Engineer: The target is alanine and arginine-rich domain-containing protein.
Target sequence: GGGESVAGPEEAPAASPLLEDLRRRLASAFQRAAPRGVSRRSREEEAAETAQEEQSRARVESALAGLRAELLEMHFQNCQLARTLLDLNMKMQQLKKYELEIASELQSSEDNVVNME
Starting binder: MSKEEIEELLEIFMIVNIKIVSSEEDIEKLKKKMEKLVKIMGEIDEELGEEIYEIFEDFLDYLRKNLQ

A model of the two together, with the target as the first chain:
Amino acid sequence: GGGESVAGPEEAPAASPLLEDLRRRLASAFQRAAPRGVSRRSREEEAAETAQEEQSRARVESALAGLRAELLEMHFQNCQLARTLLDLNMKMQQLKKYELEIASELQSSEDNVVNME
Amino acid sequence: MSKEEIEELLEIFMIVNIKIVSSEEDIEKLKKKMEKLVKIMGEIDEELGEEIYEIFEDFLDYLRKNLQ
């Protein structure tokens, strides 16, 4: 039982440190797992490409394209949801402003300031 | 294809979902999407799939503890 991994629960700002840790782990995983060093001198290793290597590379490229497409679709859906939430927030702010205007008018029409709660 | 683009999209995906996820139902939907991503990454490299799965599980656990 690794009880030590929970030594120090942080509340409100916990998202940033956790997210940073996840980002580093993500970057390390992709760097380590890249089958043909996508940014690592792979040009020298492609000097003698065989049909087997070409098929393997095509398979990886197809999987990467699929992954990219899936992430973009998810991002688009998230953006649509975020836009809807922003619209709702603006409407709520307008309603709040309208309520303040009504309260102000009641106060100006004077003093039926009777202990009303 | 650039792994940096994939990493960036995943980071954006996580950041946005921190703001959007507000219920257990949202977490279940997200989990299904993440399982799909893990499967594709495992096809690229088995170790990548395993590491990404662990990262996603930690992220889901965080979201679950911070439901709004």
Engineer: What do the verdicts here rest on?

Analyst: Every structure is a computed model, and every call on binding is a prediction from a score of that modelled interface, not a measurement.

Engineer: Take Ile40Ala in the binder's helix 2, with Glu51Asp and Tyr62Ala in helix 3. Can this mutant out-bind the starting design?

Analyst: No, it is predicted to tie, so the starting design stays as the reference. Neither one settles into a pose the model trusts, so there are no contacts to compare and nothing to learn yet about these three positions.

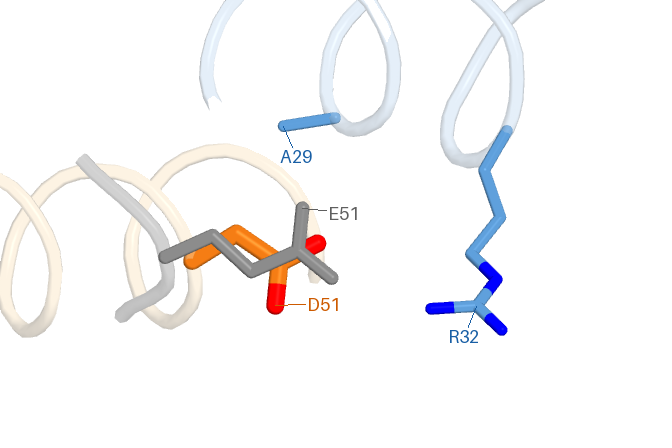
Glu51Asp in close-up, with the old side chain gray, the new one orange and target residues Ala29 and Arg32 blue. Each close-up shows one of several predicted models, with close polar atoms joined by dashes; the text counts only contacts that most of the models share.

Engineer: Next, Glu7Phe and Asn17Ala in helix 1, plus Lys33Arg in helix 2. A help, a hindrance, or neither?

Analyst: A help, and a large one by prediction; this mutant becomes the reference. It now has a confident pose. Phe7 lies against target Leu26, Ala27 and Phe30, a greasy patch where an aromatic ring plausibly suits better than a charged glutamate. Arg33 rests on Gly66, Leu67 and Glu70 and forms a salt bridge with Glu70. Ala17 only grazes Leu71. The three changes arrive together, so the gain can't be divided among them.

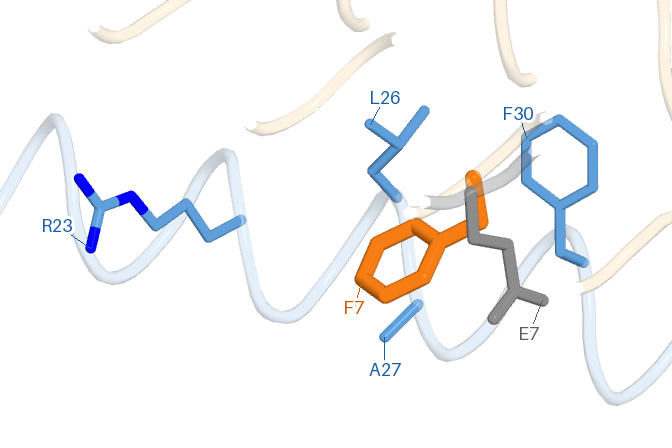
Glu7Phe beside target residues Arg23, Leu26, Ala27 and Phe30, with the old binder laid onto the new pose.

Engineer: Now Met1Gly at the N-terminal loop, Ile15Glu in helix 1 and Val21Phe in the loop after it. In what direction does binding move?

Analyst: Sharply downward, by prediction, and the reference stands. In it, Met1 covers target Glu61 and Leu64 while its backbone hydrogen-bonds to Glu61. Val21 lightly touches Met74, and Ile15 has no lasting contact. The mutant has no reliable pose. Glycine has no side chain to cover Leu64, which may contribute, but the other two changes could matter as much.

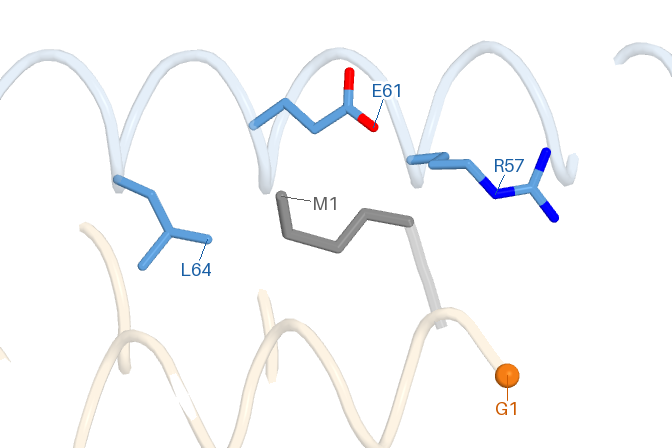
Met1Gly near target residues Arg57, Glu61 and Leu64, with the mutant laid onto the earlier design's pose.

Engineer: Try Ile20Leu at the end of helix 1, with Leu48Phe and Ile55Val in helix 3. Does that strengthen the grip?

Analyst: No, predicted binding stays roughly where it was, and the reference is kept. Leu20 still meets target Leu71, Met74 and His75, with its backbone bonded to Asn78. Phe48 keeps Ala29, Phe30 and Ala33; Val55 keeps Leu22, Arg25 and Leu26. Each swap trades one greasy side chain for another, which probably explains the small effect. Elsewhere, Lys29 lets go of Met74 and Met41 of Phe30.

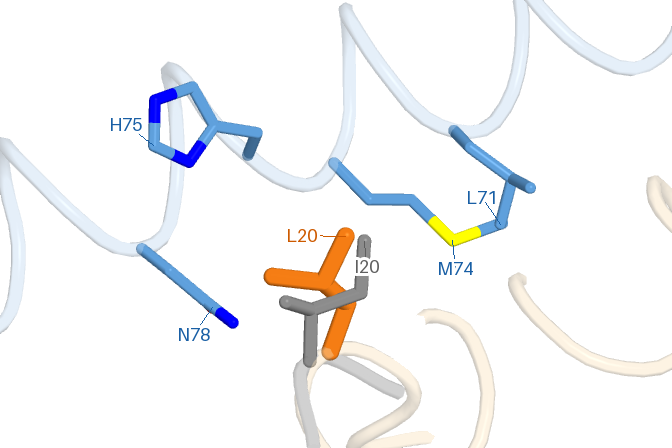
Ile20Leu beside target residues Leu71, Met74, His75 and Asn78.

Engineer: What about Leu10Trp in helix 1 and Ile52Met in helix 3? Would this mutant outcompete the reference?

Analyst: Plausibly not; it is predicted to lose by a wide margin, so the reference holds. There, Leu10 nestles among target Leu26, Phe30 and Leu64, and Ile52 also leans on Phe30. With both changed, the confident pose is gone. Tryptophan is much larger than leucine and may not fit, though Ile52Met could share the blame.

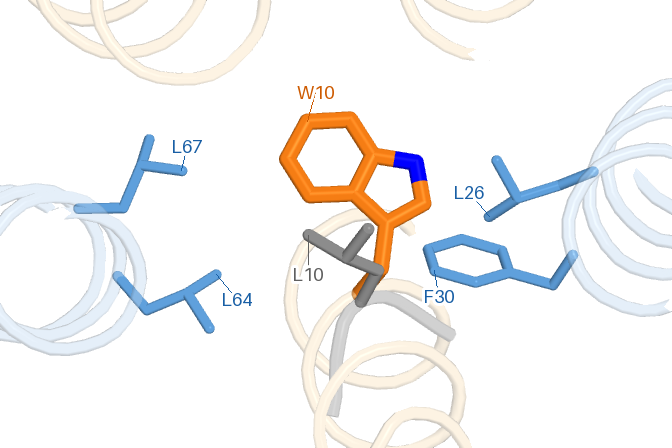
Leu10Trp beside target residues Leu26, Phe30, Leu64 and Leu67.

Engineer: I'm deciding whether to order a mutant with Met1Gln, Leu48Met and Ile55Leu. Better or worse than the reference?

Analyst: Worse, and by a lot, on the prediction; the reference remains. Met1 loses its place on Glu61 and Leu64, Leu48 its place on Ala29, Phe30 and Ala33, and Ile55 its place on Leu22, Arg25 and Leu26, because no pose is trusted. The helix 3 swaps stay greasy, so the polar glutamine is one suspect, but the contacts don't explain so large a fall.

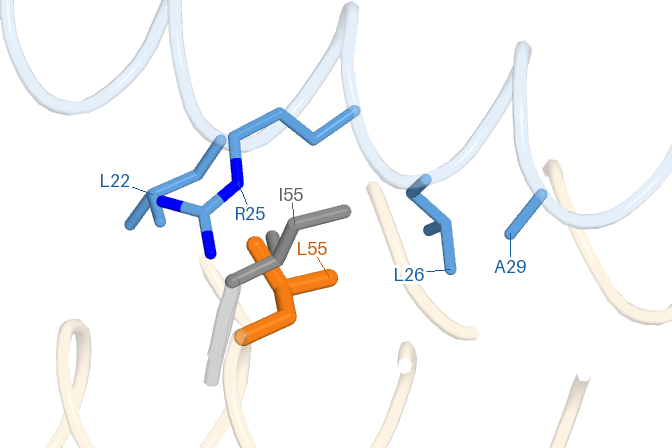
Ile55Leu beside target residues Leu22, Arg25, Leu26 and Ala29.

Engineer: Consider Glu51Leu together with Ile55Val, both in helix 3. Can it out-bind the reference?

Analyst: No, it is predicted to fall far short, and the reference is unchanged. Glu51 sits against target Ala29 and Ile55 against Leu22, Arg25 and Leu26; the mutant has no dependable pose. Ile55Val already appears in a mixture that holds level, so suspicion leans towards Glu51Leu. Losing a negative charge beside an arginine-rich surface may hurt, but this pairing doesn't prove it.

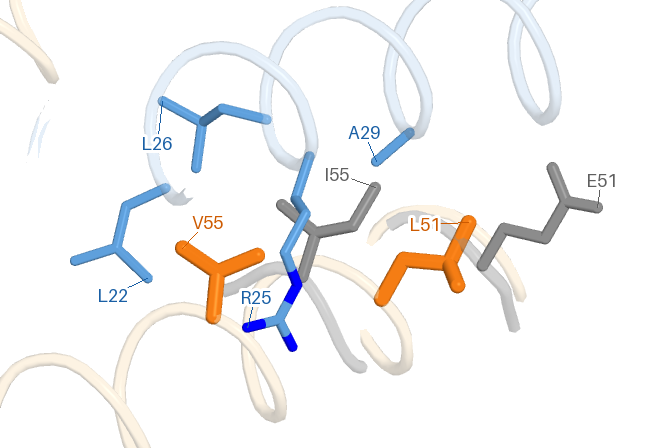
Ile55Val and Glu51Leu beside target residues Leu22, Arg25, Leu26 and Ala29.

Engineer: Then Asp26Val and Arg33Lys in helix 2, with Phe59Ile in helix 3. Your verdict?

Analyst: A hindrance, and a large one as predicted; the reference carries on. In it, Asp26 touches target Met74, Phe59 covers Leu22, and Arg33 holds Glu70 by a salt bridge while lying along Gly66 and Leu67. The mutant's pose isn't trusted. Lysine keeps the positive charge and the other two newcomers are greasy, so the contacts don't say which change does the damage.

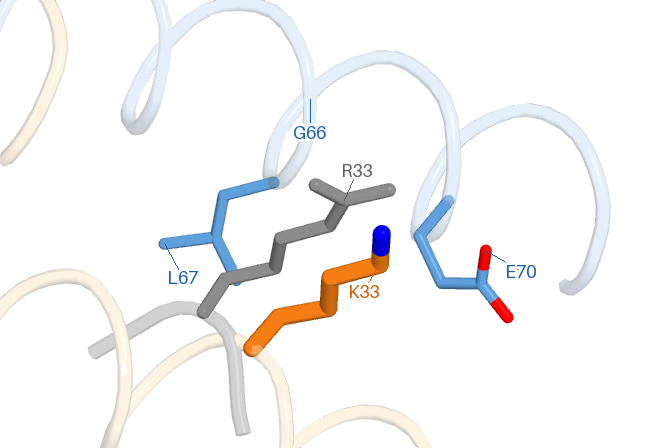
Arg33Lys beside target residues Gly66, Leu67 and Glu70.

Engineer: Leu37Ser in helix 2 with Glu51Asp in helix 3: which way does binding go?

Analyst: Far downward, according to the model, so the reference stays. Leu37 covers target Ala63 and Leu64, while Glu51 rests on Ala29. The confident pose disappears. Serine is small and polar, a likely poor substitute on that greasy spot. Glu51Asp keeps its charge but is shorter, and its share is unknown.

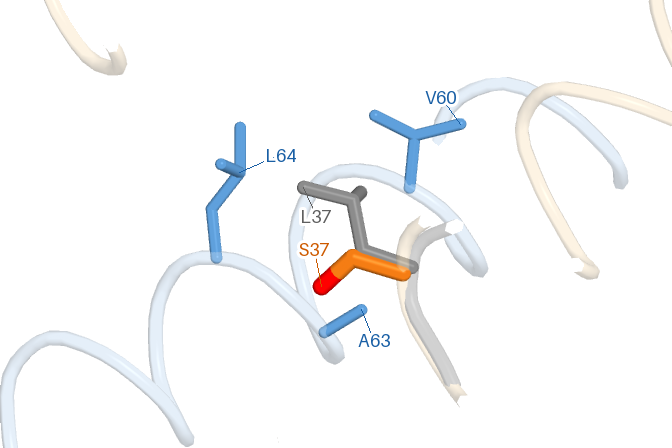
Leu37Ser near target residues Val60, Ala63 and Leu64, with the mutant laid onto the earlier design's pose.

Engineer: Now Lys3Leu at the start of helix 1, and Ile40Ala again in helix 2. Does this strengthen the grip?

Analyst: Yes, the prediction is much stronger binding, and this mutant becomes the reference. Lys3 hydrogen-bonds to the backbone of target Ala33 and lies on Ala33 and Pro35; Leu3 gives that up to sit on Phe30 and Ala33, where a greasy side chain plausibly fits better. Ala40 keeps Arg59 and Val60 despite its smaller size. Elsewhere, Met41 reaches Val60, Glu43 bonds to Ser56 and Asp45 pairs with Arg36, while Leu9 and Leu10 leave Leu64. The two changes aren't separated.

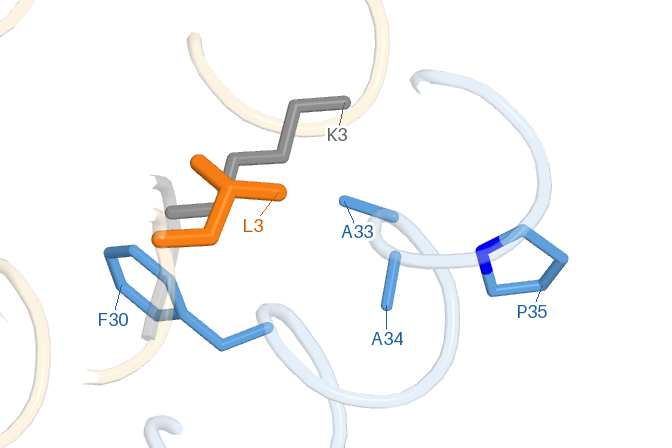
Lys3Leu beside target residues Phe30, Ala33, Ala34 and Pro35.

Engineer: Next come Met1Gln, Phe13Glu in helix 1 and Lys36Arg in helix 2. Would it outcompete the reference?

Analyst: Plausibly it would lose; predicted binding is worse, and the reference is retained. Phe13 covers target Leu64, Leu67, Arg68 and Leu71. Glu13 instead meets Met74 and His75, with hydrogen bonds to His75 and Asn78, as the whole pose shifts. Binder Arg36 gains a salt bridge with Glu70, but Gln1 merely brushes Val38 and Ser39, and Val16 and Ile20 both lose Leu71. A charged glutamate is probably a poor stand-in for phenylalanine on a leucine-rich surface.

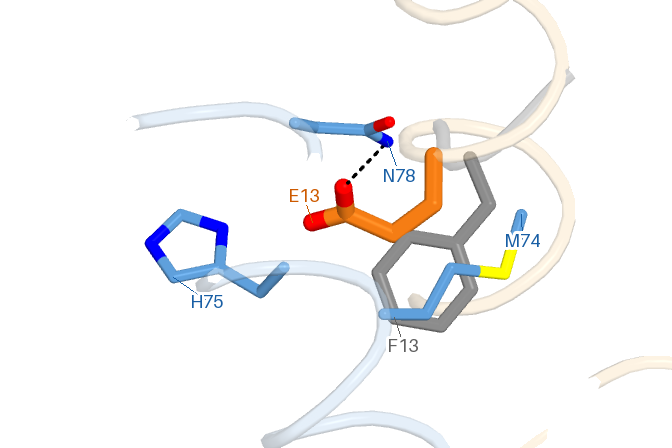
Phe13Glu beside target residues Met74, His75 and Asn78, with the old binder laid onto the new pose.

Engineer: Should I order Glu11Asp in helix 1, Asp26Gln in helix 2 and Phe59Leu in helix 3? Better or worse?

Analyst: Better; binding is predicted to improve, and this is the new reference. Asp11 keeps the salt bridge with target Arg23 and also lies against it. Gln26 stays on Met74 and adds a hydrogen bond to Asn78, which may help. Leu59 still covers Leu22. Nearby, Leu10 regains Leu64 and Met14 gains Leu22 and Arg23, while Leu30 gives up Leu71 and Met74. No single change can claim the credit.

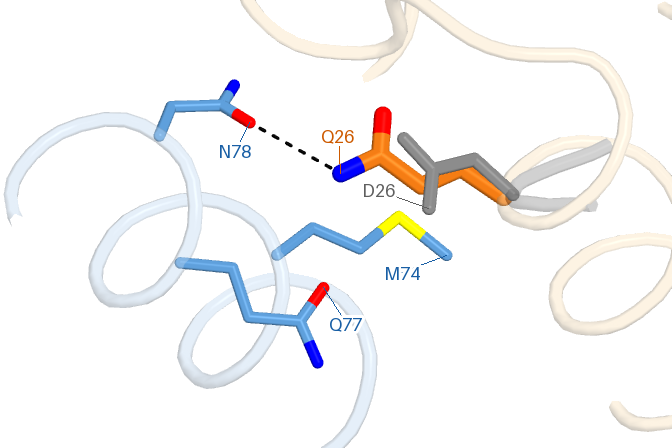
Asp26Gln beside target residues Met74, Gln77 and Asn78.

Engineer: Can Phe13Tyr in helix 1, with Gln26Val and Glu43Ser in helix 2, out-bind that?

Analyst: No, it is predicted to be worse, so the reference keeps its place. Tyr13 holds the same target residues, Leu67, Arg68 and Leu71. Val26 stays on Met74 but loses the bond to Asn78. Ser43 only skims Ser56, where Glu43 bonds to Ser56 and forms a salt bridge with Arg59. Losing that charge pairing is a likely cost, though the mixture doesn't isolate it. Ile44 also leaves Val60, while Leu30 gains Leu71.

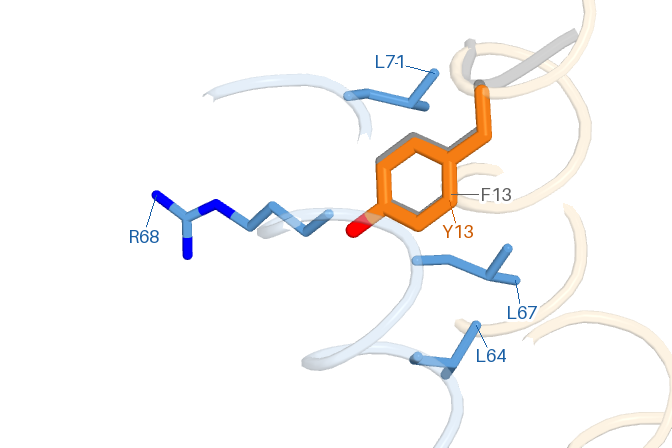
Phe13Tyr beside target residues Leu64, Leu67, Arg68 and Leu71.

Engineer: And Ile6Val in helix 1, with Ala40Glu and Glu43Gln in helix 2: help, hindrance or neither?

Analyst: Neither, really; the two are predicted to be about equal, and the reference stays. Val6 keeps target Phe30 and Leu64 but loses Val60. Gln43 swaps the salt bridge for a hydrogen bond to Arg59 and drops Ser56. Glu40, however, makes its own salt bridge with Arg59, so the negative charge lost at one position may be made up at the other.

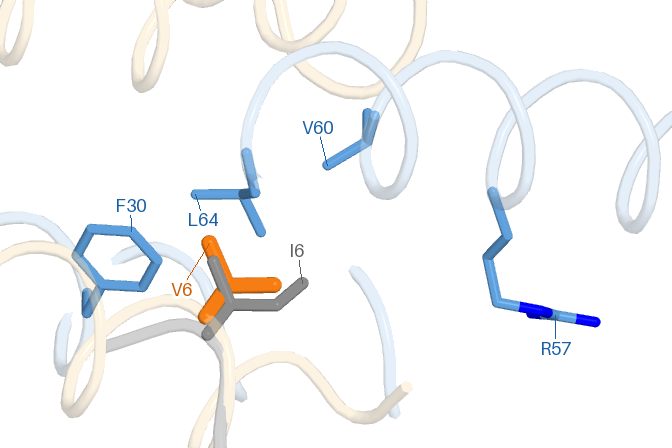
Ile6Val beside target residues Phe30, Arg57, Val60 and Leu64.

Engineer: What direction for Ile6Trp and Phe13Tyr in helix 1, plus Glu43Leu in helix 2?

Analyst: No clear direction; predicted binding stays put, and so does the reference. Trp6 keeps target Phe30, Val60 and Leu64 and adds Arg57 and Glu61. Tyr13 covers Leu64, Leu67, Arg68 and Leu71, and Leu3 gains Ala34. Leu43 barely meets Arg59 and loses the salt bridge. The larger tryptophan's extra contact may offset that loss.

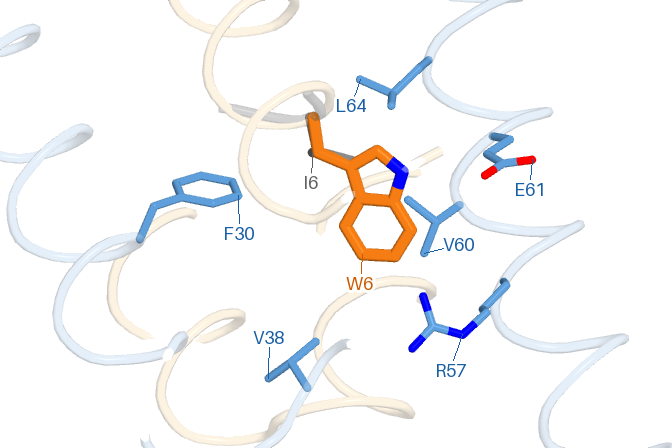
Ile6Trp beside target residues Phe30, Val38, Arg57, Val60, Glu61 and Leu64.

Engineer: Does Leu30Val in helix 2, with Asp45Lys in the loop before helix 3, strengthen the grip?

Analyst: No, it is predicted to weaken it severely, and the reference stands. Leu30 only skirts target Leu67, Leu71 and Met74, while Asp45 forms a salt bridge with Arg36. The mutant has no trusted pose. Lysine would set positive against positive at Arg36, a plausible cause, though Leu30Val isn't ruled out.

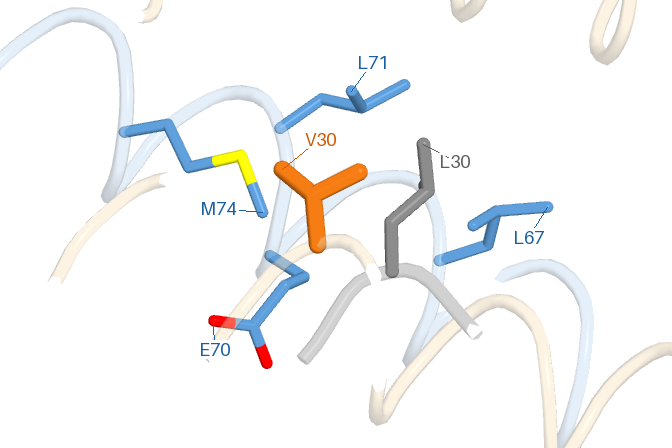
Leu30Val near target residues Leu67, Glu70, Leu71 and Met74, with the mutant laid onto the earlier design's pose.

Engineer: Which design ends up on top?

Analyst: The one carrying Glu11Asp, Asp26Gln and Phe59Leu on top of the earlier accepted changes. It is predicted to bind far better than the starting design.
Best design: MSLEEIFELLDIFMIVAIKIVSSEEQIEKLKKRMEKLVKAMGEIDEELGEEIYEIFEDLLDYLRKNLQ

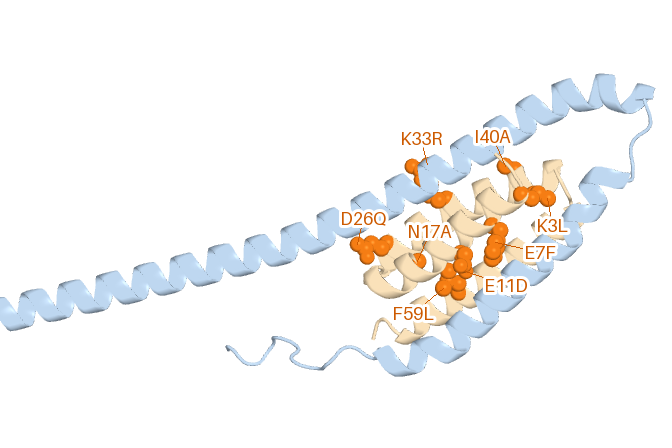
The whole final complex, target pale blue and binder pale orange, with side chains that differ from the start as orange spheres.

Engineer: So what does this target want from a binder?

Analyst: The predictions favor a greasy core ringed by acids. In helix 1, Leu3, Ile6, Phe7, Leu10 and Phe13 cover target residues from Leu26 and Phe30 to Leu64 and Leu71. Position 6 tolerates valine or tryptophan in level mixtures, and tyrosine at 13 keeps the contacts, whereas glutamate there accompanies a loss. Leu37 adds to this core from helix 2, and Leu48, Ile52, Ile55 and Leu59 from helix 3.

Around it, acids suit the target's arginines: Asp11 with Arg23, Glu43 with Arg59, Asp45 and Glu47 with Arg36, Glu51 with Arg32, and Asp58 with Arg25. Glu43 looks replaceable when other contacts compensate. Target Glu70 is the exception, wanting a positive partner such as Arg33, and Gln26 offers Asn78 a polar one.

The predictions advise against polar or charged side chains in the greasy core, and against lysine facing Arg36. They also urge caution with Leu10Trp and with changes at Met1 or Glu51. Those warnings come from combined changes, so each is a lead to test singly.